User: A lone phenylalanine is the only aromatic residue at this site on the pyrroloquinoline quinone biosynthesis peptide chaperone PqqD, from Alphaproteobacteria. What does an antibody Fv need there?

Target: MTAQAPIGSDSKPRLPRGVRLKYDETRGEWLLLAPERVIKLDSIAVEILKRCDGNAGFDAIVDDLVAQFSAERGRVETDVRALLGELAAKRMVDL

Starting Fv: VH: EVQLQESGPSLVKPSQTLSLTCSVTGDSIILAAQSWIRKFPGNKLEYMGYISLFIRPSYHPSLKSRISITRDTSKNQYYLQLNSVTTEDTATYYCASYDSYVWGAGTTVTVSS VL: DIVLTQSPATLSVTPGDSVSLSCRASQSIDNALHWYQQKSHESPRLLIKYAFKLVSGIPSRFSGSGSGTDFTLSINSVETEDFGMYFCQQSSGEIYTFGGGTKLEIK

Co-folded model of the target and the binder:
């Protein structure tokens, strides 16, 4: 199991070249597509990744999700960090 | 290959709290929602609830006042807590993940004096 | 809650027979209906997702059809390994529910 990489408050996550979010209209579900794999995404994971545009910092992404979902900031930060860390280990997110 | 394994007590007394753990190997639980399902004597299945990222867990309405589903991604585990159990909670409890493609083997819990 | 009614409760058949199992929803669930098999002493196994999509590794003798409220699981030429319980499950509502099951048994 890969150790979680630290994500600085000003880290600007993005999808690397060749990695895309795609909505499957036929099945009504989101996919994270890469050259070597496809991951079916939980709907909340999609909301996190939509904000990973290379411009928003980590804390800004967390703050926006807290506001949009009326969620506890500690929980949002923990889950965003875990998801982005896991996807970065799979080379599906650049931190 | 993703594998799930339930653990916890096989006998719980009425009015106590049932606590079960689902341990996941083979990939991170952060990638998919996690759920608990139980099978009663008589082969009836009940979807107890699920947990996803930071959003409140979703629970069966009949259990909402006494169920809690939580997780710890650092341990790659998720948990079921069912308070104030009665003999009607006697069942085989399954954890499931990855849109129910992957199930644990199940653990049978008897609620009896 | 969306109630799923499965019929018949029991099907007794001879290997080689073709059978159909019914699942009816109390309200429209579009195609959000999934089929599971559970053999004795095993965990449930997902067979069909979204009414008709055969899960990888499941034999092609299994197929699903239907939409809205009426759904069918078909098994062409039942084999001895197919006996056991079959459950439908819906994922349209706020909480998922299962049908009561159909037992497929040897005649």
């Amino acid at each position: 199991m890969t150790a979680q990489a630290p994500i600085g408050s000003d880290s600007k996550p993005r999808l690397p070249r060749g990695v895309r979010l795609k909505y499957d209209e036929t099945r009504g579900e989101w996919l994270l597509l890469a050259p070597e794999r496809v991951i079916k995404l939980d709907s909340i994971a999609v909301e996190i990744l939509k904000r990973c545009d290379g411009n928003a910092g980590f804390d800004a992404i967390v703050d926006d999700l807290v506001a949009q979902f009326s969620a506890e900031r500690g929980r949002v930060e923990t889950d965003v960090r875990a998801l982005l860390g896991e996807l970065a280990a799979k080379r599906m997110v650049d931190l | 290959e993703v594998q799930l394994q339930e653990s916890g007590p096989s006998l719980v007394k009425p009015s106590q709290t049932l606590s079960l753990t689902c341990s996941v190997t083979g990939d991170s639980i952060i990638l998919a929602a996690q759920s608990w399902i139980r099978k009663f004597p008589g082969n009836k299945l009940e979807y107890m609830g699920y947990i996803s990222l930071f959003i409140r867990p979703s629970y069966h309405p009949s259990l909402k006042s006494r169920i809690s589903i939580t997780r710890d991604t650092s341990k790659n585990q998720y948990y079921l807590q069912l308070n104030s159990v009665t003999t009607e909670d006697t069942a085989t409890y399954y954890c499931a993940s990855y849109d129910s493609y992957v199930w644990g083997a199940g653990t049978t819990v008897t609620v009896s004096s | 809650d969306i109630v799923l009614t499965q019929s018949p409760a029991t099907l007794s058949v001879t290997p080689g027979d073709s059978v159909s199992l019914s699942c009816r929803a109390s309200q429209s669930i579009d195609n959000a209906l999934h089929w599971y098999q559970q053999k004795s002493h095993e965990s449930p196994r997902l067979l069909i997702k979204y009414a008709f999509k055969l899960v990888s590794g499941i034999p092609s003798r299994f197929s699903g059809s239907g939409s809205g409220t009426d759904f069918t699981l078909s098994i062409n030429s039942v084999e001895t390994e197919d006996f056991g319980m079959y459950f439908c499950q819906q994922s349209s509502g706020e909480i998922y529910t299962f049908g009561g099951g159909t037992k497929l048994e040897i005649k």

Expert: Every structure and outcome here is a model's prediction, untested by experiment. Numbering runs sequentially along each chain, without an antibody scheme.

User: Take heavy-chain S28D/L53T/F54D. On the target, the serine touches E86, the leucine meets I44, A45 and D79, and the phenylalanine nestles among I44, I48, L65, F69 and V76.

Expert: This mutant badly underperforms the start in silico, with no reliable placement. Putting polar groups against a hydrophobic patch is a likely cause, though the replacements cannot be judged separately.

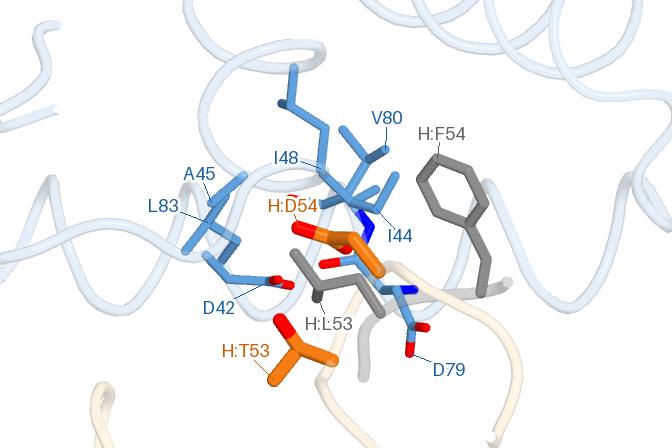
Heavy-chain F54D and L53T are overlaid on the earlier pose near target I44, I48 and D79, with old side chains gray, new ones orange and target residues blue. The close-ups each come from a single predicted structure, whose polar contacts are dashed; a bond that most other predictions lack is treated as absent in the text.

User: What about heavy-chain S52N with light-chain Y50I? The serine hydrogen-bonds to target D42; the tyrosine has no lasting contact.

Expert: Predicted binding is reduced, so the start remains the running best. The modelled pose is too uncertain to show why.

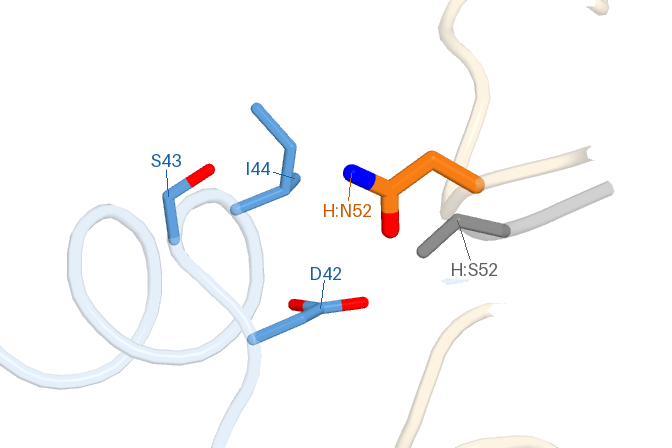
Heavy-chain S52N is shown beside target D42, S43 and I44.

User: And heavy-chain L53M/D99Q? The leucine rests against target I44, A45 and D79, and the aspartate forms a salt bridge with target K40.

Expert: Predicted binding is essentially unchanged, and neither replacement is kept. Methionine additionally reaches target I48 and L83, while glutamine gives up the salt bridge. Gain and loss may cancel.

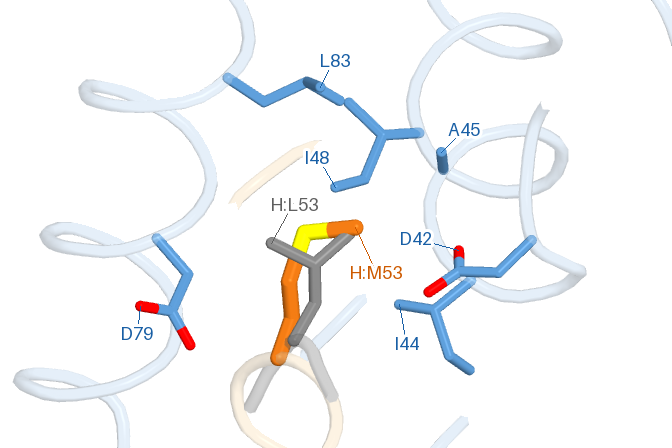
Heavy-chain L53M appears with target I44, A45, I48 and L83.

User: Consider heavy-chain F54I/D99E, changing the ring beside target F69 and that same partner of target K40.

Expert: The pair is predicted to stabilize the complex and becomes the running best. Isoleucine retains target I44, L65, F69 and V76, plus the backbone hydrogen bond to target D79. Glutamate finds no steady partner, but heavy-chain Y101 now touches target K40. A branched aliphatic group may suit the hydrophobic patch, though its contribution is not isolated.

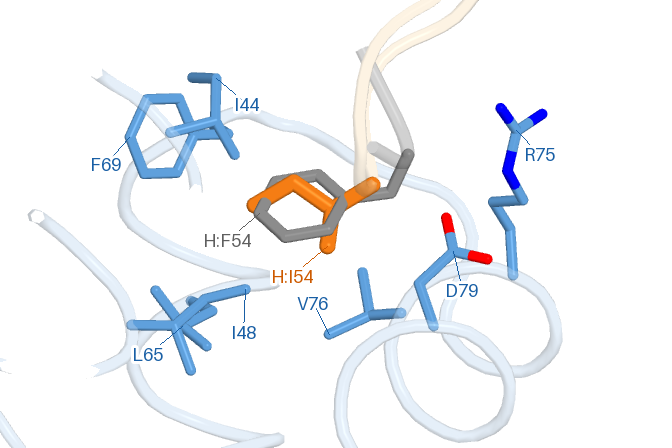
Heavy-chain F54I is drawn among target I44, L65, F69 and V76.

User: How does heavy-chain L31F/A32Q/A33S fare, in CDR-H1? The leucine contacts target E86 and L87. The first alanine grazes target D42, and the second hydrogen-bonds to it through its backbone.

Expert: It outperforms the running best in silico, and all three carry forward. Phenylalanine extends to target I39, L41, L83 and K90, and its backbone bonds to that of target D42. The glutamine and serine make only glancing contact. Closer seating of the loop plausibly explains the gain.

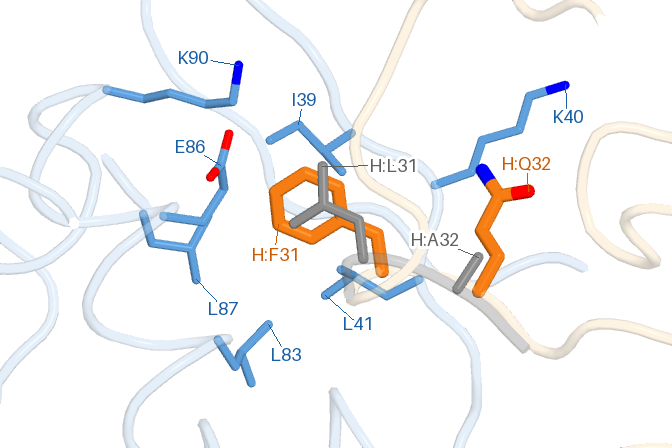
Heavy-chain L31F and A32Q are shown with target I39, K40, L41 and L87.

User: Suppose those hydrophobic contacts change again, with heavy-chain F31I/I54M. The phenylalanine lies by target L41 and L83, the isoleucine by target L65 and F69.

Expert: That is predicted to destabilize the complex and is dropped. Methionine still occupies its patch, but the new isoleucine only brushes target L83 and E86 and lacks the backbone bond to target D42. That loosening may be the main cost.

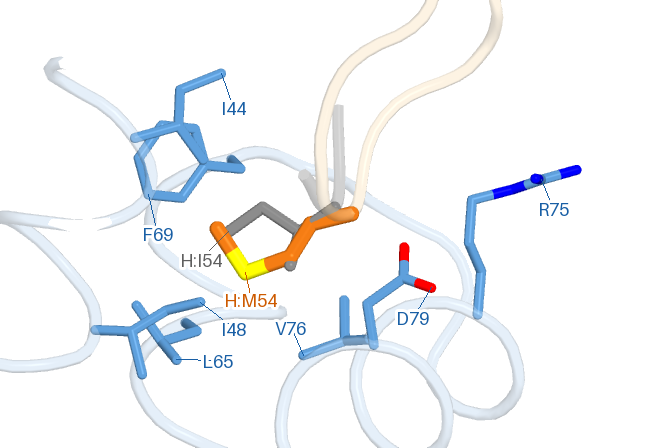
Heavy-chain I54M appears among target I48, L65, F69 and V76.

User: What of heavy-chain I30Q/I55Y with light-chain Y50F? On the target, the first isoleucine covers A82, L83 and E86, the second meets I44 and F69, and the tyrosine skims G28.

Expert: Predicted binding is sharply reduced, and the mutant is discarded. No dependable pose emerges, so disruption of the two aliphatic contacts is only a guess at the cause.

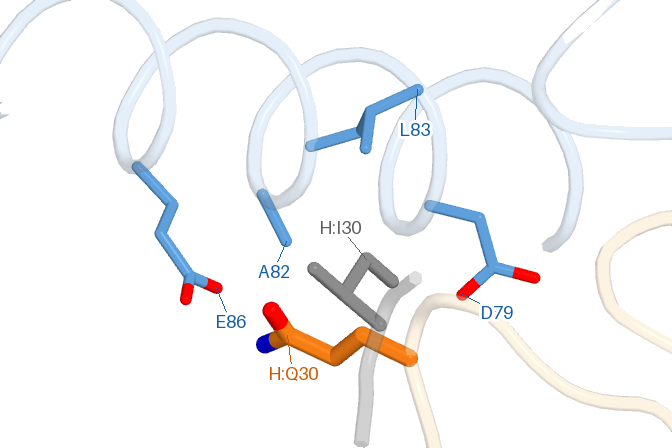
Heavy-chain I30Q is drawn near target A82, L83 and E86.

User: Now heavy-chain S52R/I55V, in CDR-H2. The serine hydrogen-bonds to target D42 and, through its backbone, to target R75; the isoleucine leans on target I44 and F69.

Expert: Predicted binding is improved, making this the running best. Arginine hydrogen-bonds to target S43 and lies against target I44. Valine keeps the isoleucine's contacts and adds a backbone bond to target R75. Arginine's length probably lets it combine packing with polar bonding, but either replacement could matter.

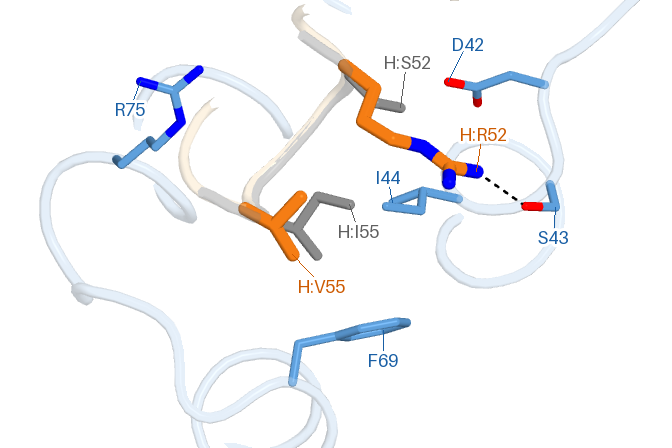
Heavy-chain S52R and I55V are shown with target S43, I44, F69 and R75.

User: What happens with heavy-chain S28D and light-chain K49N? The serine touches target E86. The framework lysine pairs with target E29 and hydrogen-bonds to the backbone of target R27.

Expert: The mutant underperforms by a wide margin in silico and is set aside. Aspartate sits near the like charge of target E86 and takes over target K90 from heavy-chain D27. Asparagine scarcely reaches target G28. Repulsion and the lysine's lost bonds could both contribute.

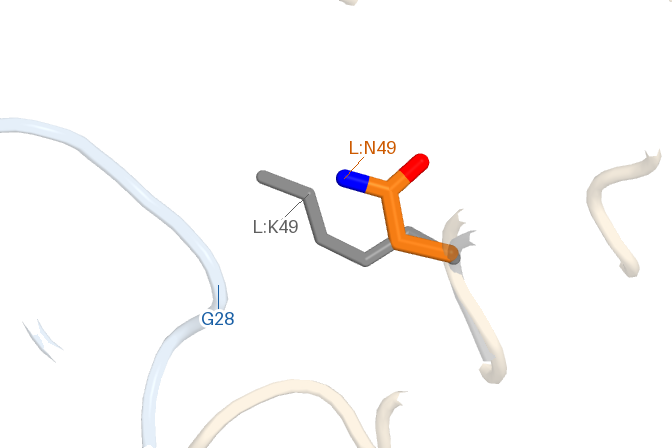
Light-chain K49N appears near target G28, with the old binder overlaid on the new pose.

User: Try heavy-chain D27S/R52Y/Y101I. On the target, the aspartate pairs with K90, the arginine engages S43 and I44, and the tyrosine grazes K40.

Expert: These are predicted to destabilize the complex, so none stays. The new tyrosine rests on target D42 and I44 without bonding to target S43, while serine and isoleucine hold no steady contacts. Losing a salt bridge and a hydrogen bond is a plausible explanation.

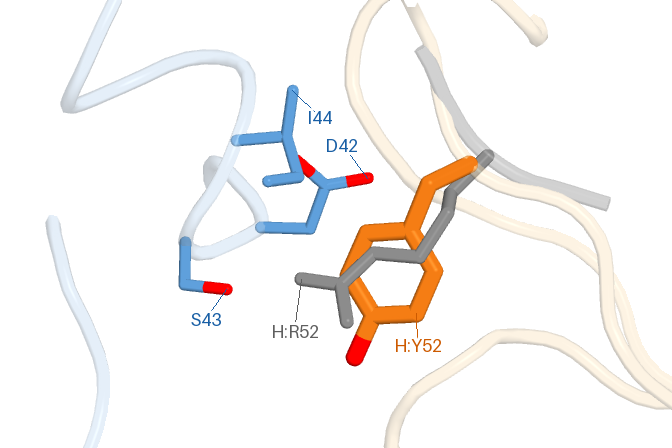
Heavy-chain R52Y is drawn beside target D42, S43 and I44.

User: And heavy-chain S28N/L53F? The serine still meets target E86, and the leucine target I44, A45 and D79.

Expert: Predicted binding is greatly reduced, and the running best stands. Asparagine loses touch with the target, while phenylalanine trades target A45 for L83. Such modest shifts do not explain so large a drop.

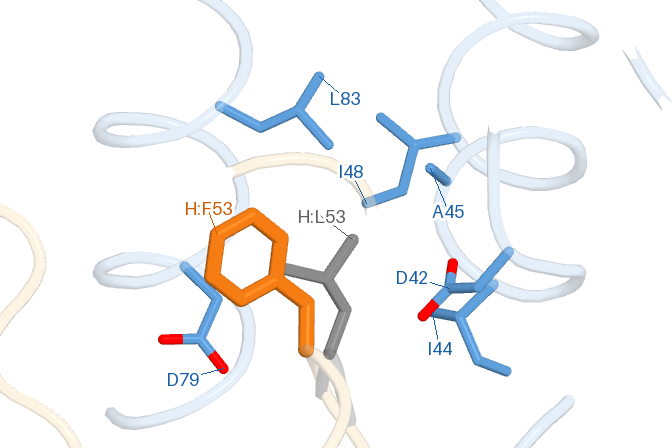
Heavy-chain L53F is shown among target I44, A45, D79 and L83.

User: How about heavy-chain E99Y with light-chain K49D/K53Q? The glutamate has no steady partner. The first lysine engages target R27 and E29, the second target E25 and G28.

Expert: In silico this underperforms and is not retained. Tyrosine gains target K40 and D42, and glutamine touches target T26. Aspartate pairs with target R27 but also approaches the negative target E29. Giving up both lysine salt bridges may outweigh the additions.

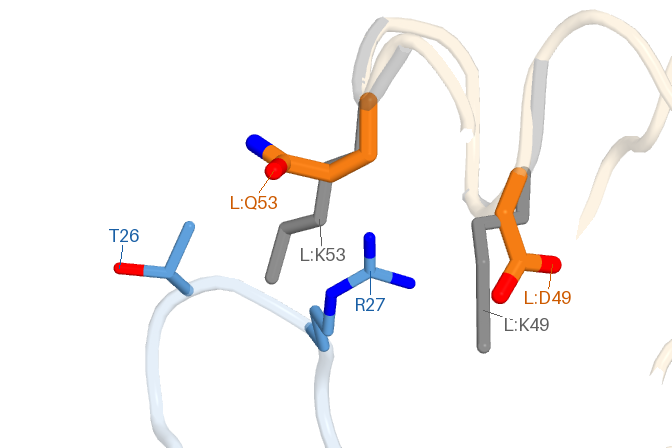
Light-chain K53Q and K49D appear with target T26 and R27, the old binder overlaid on the new pose.

User: Take heavy-chain Q32D/V55D. The glutamine lightly touches target K40 and D42; the valine sits against target I44 and F69.

Expert: Predicted binding is reduced, so both are left behind. Heavy-chain D32 only brushes target D42, and heavy-chain D55 keeps the backbone bond to target R75 but loses the packing. A carboxylate is probably a poor match for that nonpolar surface.

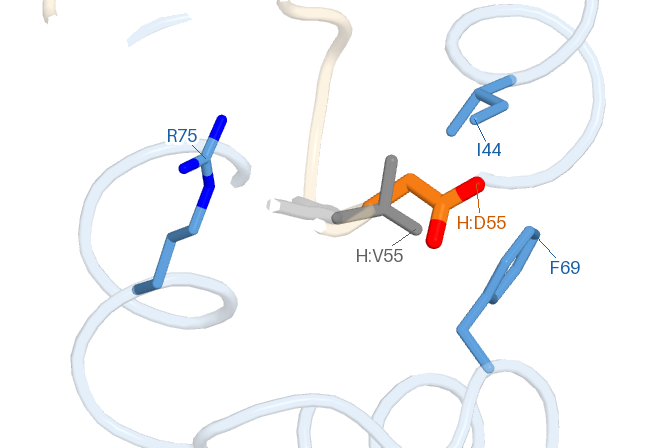
Heavy-chain V55D is drawn with target I44, F69 and R75.

User: What about heavy-chain F31V/P57A with light-chain K53I? On the target, the phenylalanine spans I39, L41, L83, E86, L87 and K90, the proline skims R75, and the lysine pairs with E25.

Expert: Together they are predicted to stabilize the complex, giving a new running best. Valine contacts target L41, A45 and L83 and preserves the backbone bond to target D42. Alanine has no steady contact, and isoleucine lies against target R27. Heavy-chain Q32 settles onto target K40, and heavy-chain S33 gains a backbone bond to target D42. A smaller side chain may let its neighbours approach, although no single replacement can be credited.

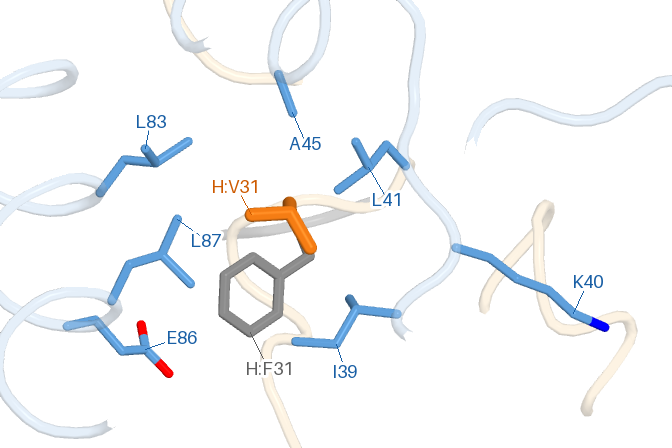
Heavy-chain F31V is shown among target L41, A45 and L83.

User: And heavy-chain I30V/V31F with light-chain V55E? The isoleucine covers target A82, L83 and E86, and the adjacent valine target L41, A45 and L83. The light-chain valine has no lasting contact.

Expert: Predicted binding is about unchanged, and the running best stays. Heavy-chain V30 keeps the same partners, phenylalanine regains target I39, L87 and K90 with the backbone bond intact, and glutamate forms a salt bridge with target R27. Broader contact evidently need not improve the prediction.

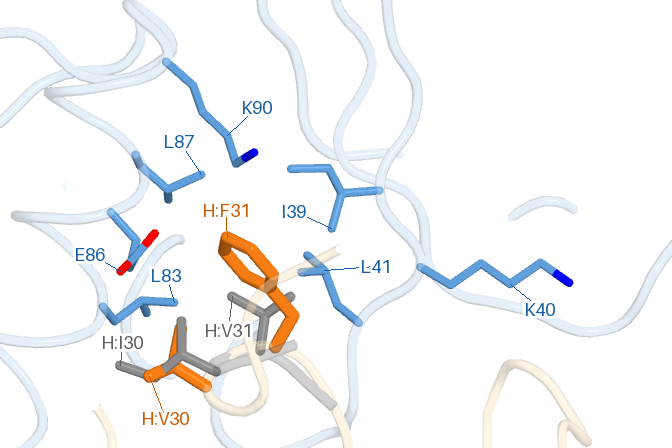
Heavy-chain V31F and I30V appear with target I39, L41, L83 and E86.

User: Which design is best overall, and what does this target want?

Expert: The best carries heavy-chain L31V/A32Q/A33S/S52R/F54I/I55V/P57A/D99E and light-chain K53I. It far outperforms the start in silico, with a confidently modelled interface.

Its sequence: VH: EVQLQESGPSLVKPSQTLSLTCSVTGDSIIVQSQSWIRKFPGNKLEYMGYIRLIVRASYHPSLKSRISITRDTSKNQYYLQLNSVTTEDTATYYCASYESYVWGAGTTVTVSS VL: DIVLTQSPATLSVTPGDSVSLSCRASQSIDNALHWYQQKSHESPRLLIKYAFILVSGIPSRFSGSGSGTDFTLSINSVETEDFGMYFCQQSSGEIYTFGGGTKLEIK

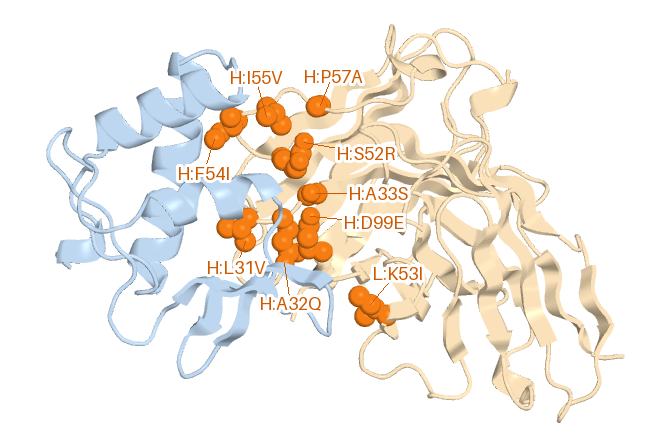
The whole final complex shows the target in pale blue and the binder in pale orange, with side chains that differ from the start as orange spheres.

The predictions favor aliphatic side chains against the target's helices. Heavy-chain I54 and V55 cover the patch around target I44 and F69, while heavy-chain I30, V31 and L53 gather around target L83. Heavy-chain position 31 accepts valine or phenylalanine, both of which allow backbone pairing with target D42.

Around that core, they favor complementary polar partners: heavy-chain R52 for target S43, heavy-chain D27 for target R37 and K90, heavy-chain R71 for target D79, and light-chain K49 for target E29.

They disfavor mutants that put aspartate at heavy-chain 54 or 55, change heavy-chain S28 to aspartate or asparagine, or remove the positive charge at light-chain 49. Those replacements all come with others, so each warning is an inference.